Side-chain swaps in a nanobody against a conserved Coprothermobacter protein

The target, a putative conserved archaeal protein from Coprothermobacter (possibly one domain of it), had this sequence: MNSLINENSSKKKVVIVISSGDKQVIMPALNMALKSKRDNLYEDVKVQFFGISQKIAAEDPDVQELISELVKAGISPMACRHISDKFEVTVKLDNLGFDNVQIPIEIAKLVNEGYIPMVF

The starting nanobody, numbered sequentially along its chain, was: QVQLVESGGGLVQAGDSLRLSCAASGRLFSKLAMAWFRQAPGKEREFVAAINRNGDTTYYADSVRGRFTISKDNAKNTVNLRMNSLKSEDTAIYYCAAVVRFLDVSDLTPDKMDYWGQGTQVTVSS

A model of the two together, with the target as the first chain:
């Protein structure tokens, strides 16, 4: 219990957007999402893969293991359906627990609902 | 968190049918591939049947193909195993199992499962 702040729990909502093709960027972003969810650091935590990161997620076992941990923690990661189709990874990402969606529409919806985007 | 509870086991005669159910708790059920494993006395736990998270693709061990049917009901958070034409060699403890990361049939091993039920005994007498 944190005795330094006794205010209402008006915590912010975040969406972590992962676009990087660099595993050394992707892994810390996923770990941050996971810790943020497990420790209730935000009111809500969403995760979106958008771009080359979707291909890395479909190919890299270490990234896949962290994604599995996110799903177990209650975060269903999103991926751009169009990009998943172009990389031919749609079925594989679905089987890893992703929701393949229209990311431009989904990010706009989340921002309009008060989610703060953090891009990696 | 997912908790899995099997039911429907019991003693039956060879040739009979039996239906096992697995009830799952938690919000993750629609994200899980589901499987049944079994373990006969003195043997290793072996794969029986699996169904992907959408419920549209099923997998069976050769020893049960054509006799057993797996189904998944996401609305009720249940997985069922209908076992027809039971044989004495089907006698085992049957375990419901679940996994998030399911890419292909090589993932249908006990060490790859994320969640396990406690098991239900099926005994087939001649």
């Amino acid at each position: 219990m944190n005795s330094l702040i006794n205010e209402n729990s008006s915590k912010k909502k975040v969406v972590i957007v992962i676009s990087s093709g660099d595993k050394q960027v992707i892994m810390p972003a996923l770990n941050m999402a996971l810790k943020s969810k497990r420790d209730n650091l935000y009111e809500d935590v969403k995760v979106q893969f958008f771009g080359i990161s979707q291909k890395i997620a479909a190919e890299d076992p270490d990234v896949q293991e962290l994604i599995s941990e996110l799903v177990k923690a209650g975060i269903s990661p999103m991926a751009c359906r169009h990009i998943s189709d172009k990389f031919e990874v749609t079925v594989k990402l679905d089987n890893l627990g992703f929701d393949n969606v229209q990311i431009p529409i989904e990010i706009a919806k989340l921002v309009n609902e008060g989610y703060i985007p953090m891009v990696f | 968190q997912v908790q899995l509870v099997e039911s429907g086991g019991g003693l039956v005669q060879a040739g009979d049918s039996l239906r096992l159910s697995c009830a799952a708790s938690g919000r993750l059920f629609s994200k899980l591939a589901m499987a049944w494993f079994r373990q006969a006395p003195g043997k290793e736990r072996e794969f029986v049947a699996a169904i992907n998270r959408n419920g549209d693709t099923t997998y069976y061990a050769d020893s049960v193909r054509g006799r057993f049917t797996i189904s998944k009901d996401n609305a009720k958070n249940t997985v069922n195993l209908r076992m027809n034409s039971l044989k004495s060699e089907d006698t085992a403890i049957y375990y419901c199992a679940a996994v998030v990361r399911f890419l292909d049939v090589s993932d249908l091993t006990p060490d790859k499962m994320d969640y396990w039920g406690q098991g239900t005994q099926v005994t087939v007498s001649s």

The site comprised a helical stretch of the target including Q64, S68, V71 and K72, plus the segment from K92 to D99. In the nanobody's CDR1, L28 lay against V71 and K72, and K31 formed a salt bridge with D99. In CDR2, R53 and N54 engaged D94. CDR3 contributed V100, R101, L103 and D114. All structures and binding outcomes here were computed predictions, not measurements.

Trial 1 was D114S, and the variant was predicted to associate far less readily than the starting design. The nanobody's D114 had rested against the target's K72 and formed a salt bridge with it. Serine is shorter and uncharged, so losing that pairing was a plausible cause, though the variant gave no reliable complex to inspect.

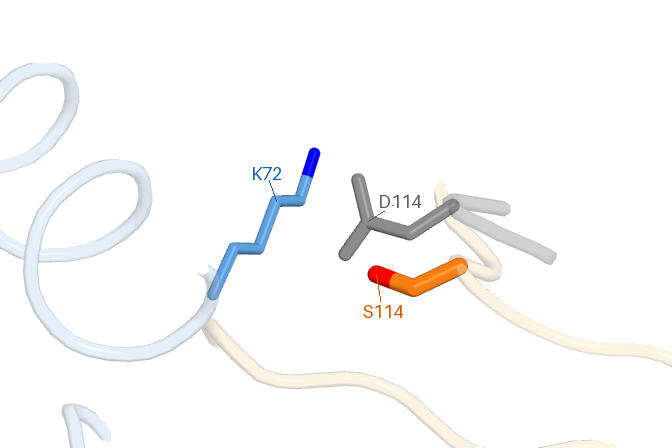
D114S beside the target's K72, with the old side chain gray, the new one orange and target residues blue. Here and below, any dashes link polar atoms that lie close in one sampled model; some don't hold up in repeat predictions, and the text doesn't count them.

In trial 2, L103F, predicted binding deteriorated. Leucine had sat against the target's K92 and L96, and with phenylalanine the model found no dependable binding position. The larger, stiffer ring may have been hard to accommodate in this version of CDR3.

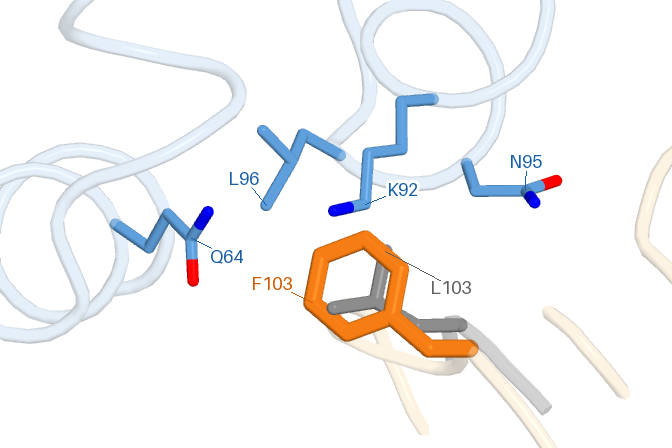
L103F with target residues Q64, K92, N95 and L96.

Trial 3 was R101G, which the model suggested left binding about unchanged. Arginine had hydrogen-bonded to the target's Q64 and leaned on Q64 and L96. Glycine only grazed N95 and L96, and the nanobody's L28 also lost touch with V71. Arginine's contacts were apparently dispensable, but the swap was not kept.

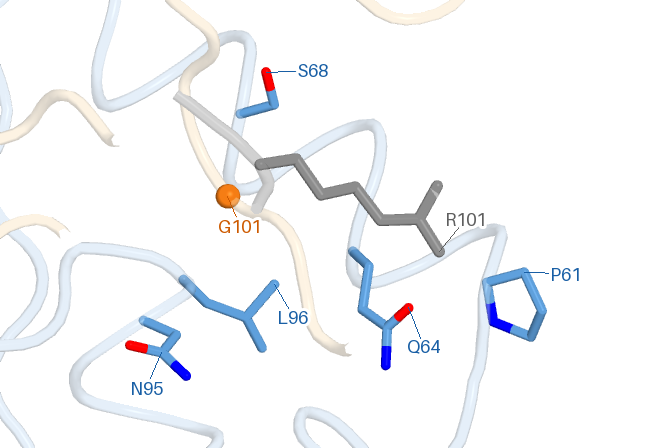
R101G with target residues P61, Q64, S68, N95 and L96.

With D111E in trial 4, binding was expected to stay roughly flat. Neither residue made lasting contact with the target, and the swap preserved the negative charge. It was not carried forward either.

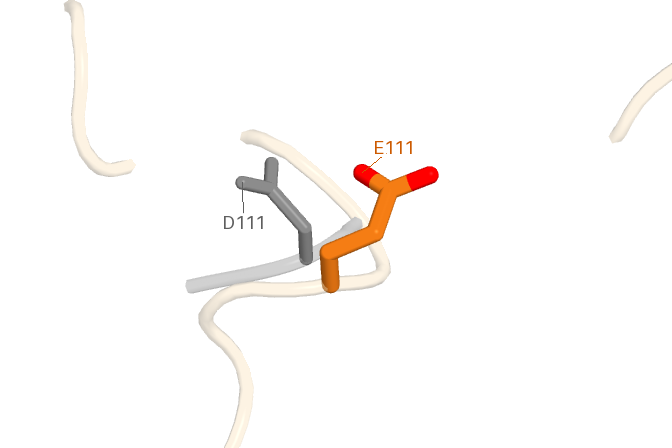
D111E, with no target residue close enough to be drawn.

Trial 5, F102T, came out likely far looser in the prediction. The nanobody's F102 had only brushed the target's N95, so direct contacts did not explain why the variant could not be placed with confidence. A large hydrophobic side chain here might support the shape of CDR3 in a way that small, polar threonine could not.

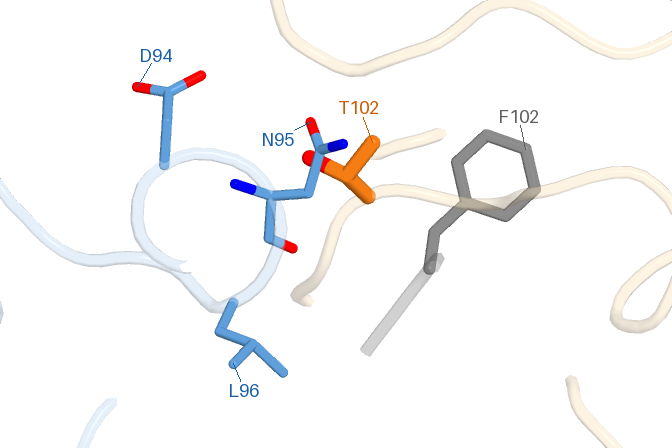
F102T laid onto the earlier design's pose, with target residues D94, N95 and L96.

Trial 6 was D56V+R101G, predicted to associate much less readily than the best design so far, still the original. No trustworthy pose emerged. Since R101G alone had been neutral, suspicion fell on D56V or on the combination. D56, in CDR2, had no stable target contact, so the contacts left this result unexplained.

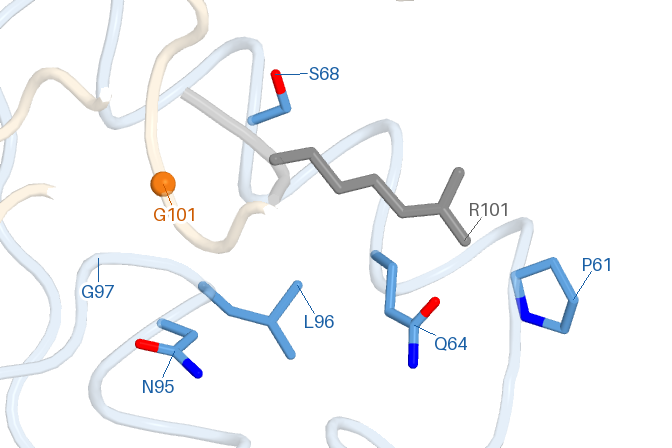
R101G from the D56V+R101G variant, laid onto the earlier design's pose, with target residues including Q64, N95 and L96.

For V100I+F102A in trial 7, computed binding deteriorated sharply, and the pose was uncertain. V100 had nestled against the target's S68 and V71, where isoleucine might have been crowded. Alanine removed most of the bulk at 102, echoing F102T. Either swap could have been responsible.

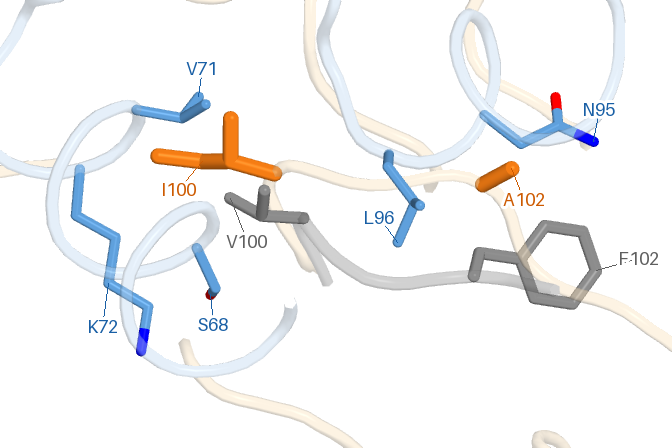
V100I+F102A laid onto the earlier design's pose, with target residues S68, V71, K72, N95 and L96.

Trial 8 was R101L, and the modeling suggested that it greatly loosened binding, leaving no well-defined complex. Leucine could not make arginine's hydrogen bond to the target's Q64, but neither could glycine, which had been tolerated. A branched, greasy side chain may therefore have been an active liability beside that polar residue.

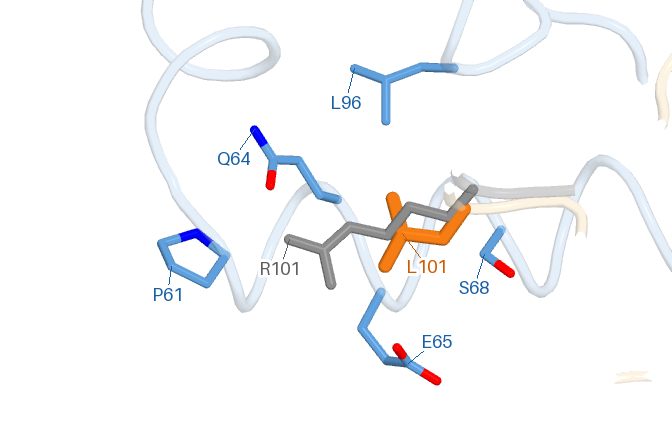
R101L with target residues P61, Q64, E65, S68 and L96.

With L28V+L103K in trial 9, binding was expected to drop steeply. Valine shortened a side chain that had reached the target's V71 and K72, while lysine put a positive charge where leucine had touched K92 and L96. Lost packing and repulsion from K92 were both plausible, but the paired swaps and unsettled pose prevented a choice between them.

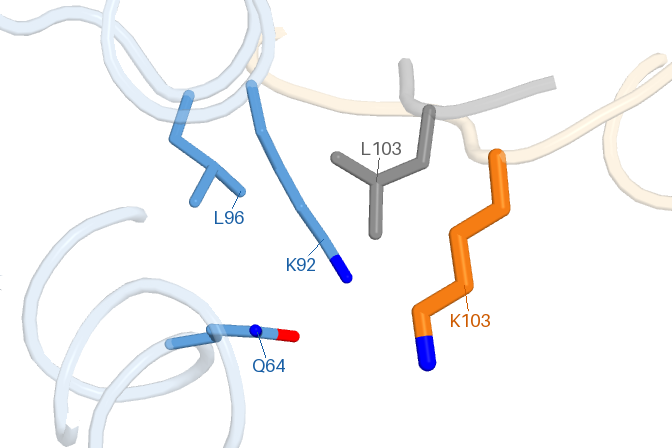
L103K from the L28V+L103K variant, with target residues Q64, K92 and L96.

Trial 10, R101K+F102L, was predicted to be far tighter and became the best design so far. K101 kept the contact with the target's L96 but lacked arginine's contacts with Q64, and L102 skimmed N95 much as phenylalanine had. Elsewhere in the nanobody, L103 gained packing against N95 and L28 lost it against V71. These modest shifts did not fully explain the gain. Slimmer side chains may have let CDR3 settle better, but neither swap was tested alone.

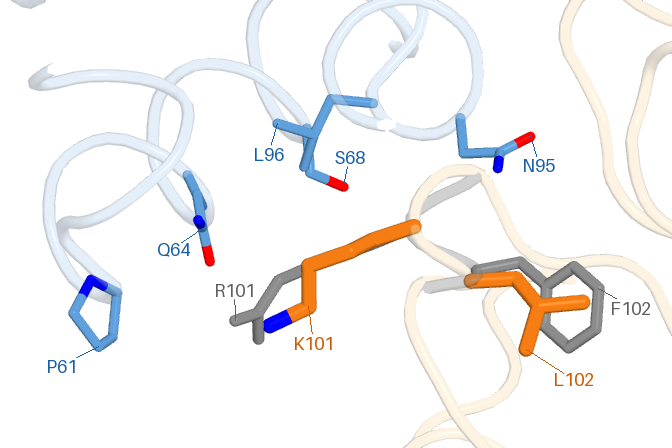
R101K+F102L with target residues P61, Q64, S68, N95 and L96.

Trial 11 added L103I, and the variant was predicted to associate less readily than the best design so far. Isoleucine still touched the target's K92 and L96 but lost leucine's contact with N95. The two residues are the same size, so branching closer to the backbone probably made for a poorer fit.

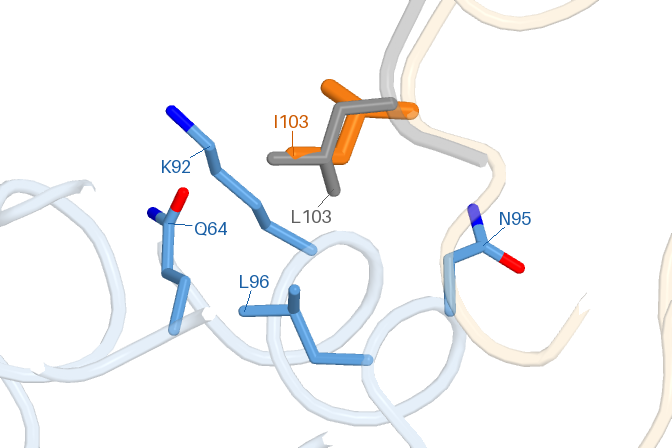
L103I with target residues Q64, K92, N95 and L96.

For V100R+L102Y in trial 12, modeled binding deteriorated badly, with no convincing pose. V100 had been tucked against the target's S68, V71 and K72, an awkward-looking spot for a long, positively charged arginine. Tyrosine added bulk and a hydroxyl where L102 had lightly touched N95. The effects of the two swaps could not be separated.

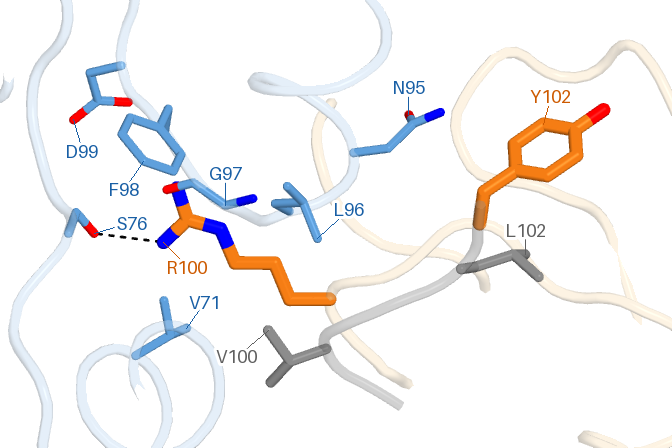
V100R+L102Y laid onto the earlier design's pose, with target residues including V71, N95 and L96.

Trial 13 tried L103F again, now on top of R101K+F102L. The modeled complex suggested much tighter binding, and this became the best design so far. Phenylalanine kept leucine's contacts with the target's K92, N95 and L96 and also reached Q64. The nanobody's K101 now packed against Q64 and hydrogen-bonded to it as well. The same swap had been unfavorable in trial 2, so the changed neighbors at 101 and 102 presumably let the loop present the broader ring to the target.

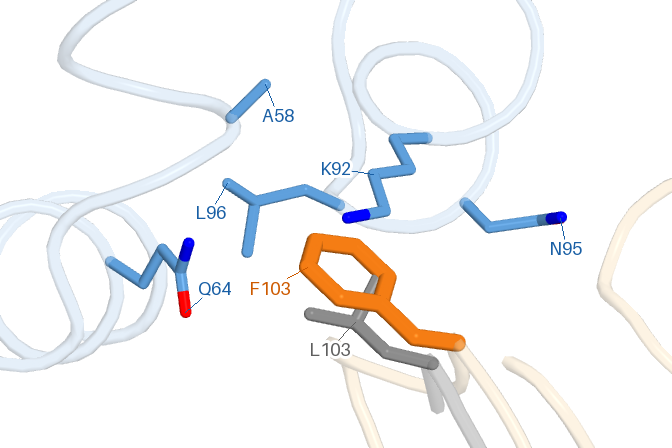
L103F with target residues A58, Q64, K92, N95 and L96.

With L28P in trial 14, binding was expected to fall a long way, and the model no longer settled on a pose. The nanobody's L28 had rested on the target's K72. Proline has less reach and restricts the backbone, so it may have both removed that contact and distorted CDR1.

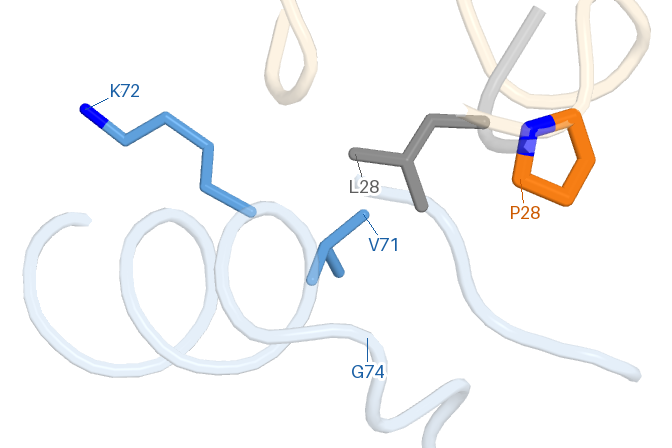
L28P laid onto the earlier design's pose, with target residues V71, K72 and G74.

Trial 15, L102S, was predicted to be far looser than the best design so far and gave no reliable complex. By then, L102 formed a backbone-to-backbone hydrogen bond with the target's N95. Serine could in principle make the same bond, so, as with threonine, the missing hydrophobic bulk may have been needed to hold the loop in place.

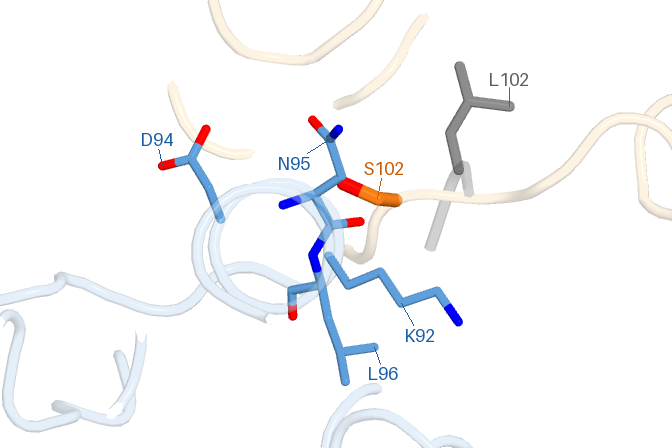
L102S laid onto the earlier design's pose, with target residues K92, D94, N95 and L96.

The overall best carried R101K+F102L+L103F and was predicted to bind far better than the start, with a confidently modeled interface. Its sequence was: QVQLVESGGGLVQAGDSLRLSCAASGRLFSKLAMAWFRQAPGKEREFVAAINRNGDTTYYADSVRGRFTISKDNAKNTVNLRMNSLKSEDTAIYYCAAVVKLFDVSDLTPDKMDYWGQGTQVTVSS

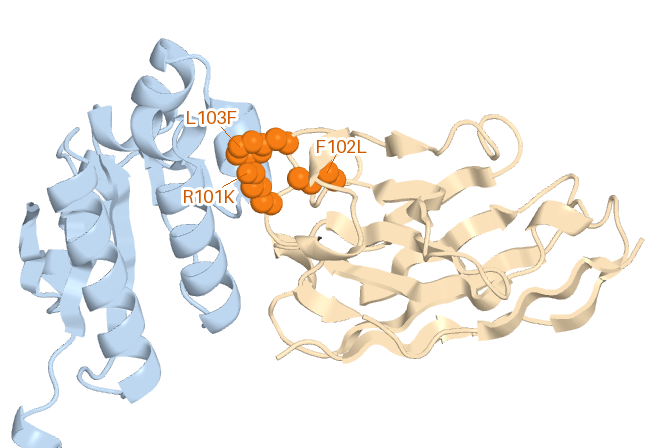
The whole final complex, with the target pale blue, the nanobody pale orange and the side chains that differ from the start as orange spheres.

For this target, the predictions favored a CDR3 with compact valine at 100 against the target's S68 and V71, lysine at 101 reaching Q64 and L96, and leucine at 102 with its backbone bonded to N95. With those neighbors in place, they favored phenylalanine at 103, spread across Q64, K92, N95 and L96. They also favored an acidic residue at 114 to pair with the target's K72, which the nanobody's L28 and Y115 packed against too. On the polar side, the nanobody's K31 and R53 paired with the target's D99, R53 and N54 engaged D94, and N52 hydrogen-bonded to N95, although none of those nanobody positions was varied.

The predictions argued against removing the charge at 114, and against proline at 28, leucine at 101, small polar residues at 102 and isoleucine at 103. Larger residues at 100, valine at 28 or 56, alanine or tyrosine at 102 and lysine at 103 fared poorly only in pairs, so the case against each was weaker. Above all, the models favored treating 101 to 103 as a unit, since the value of a side chain there could depend on its neighbors.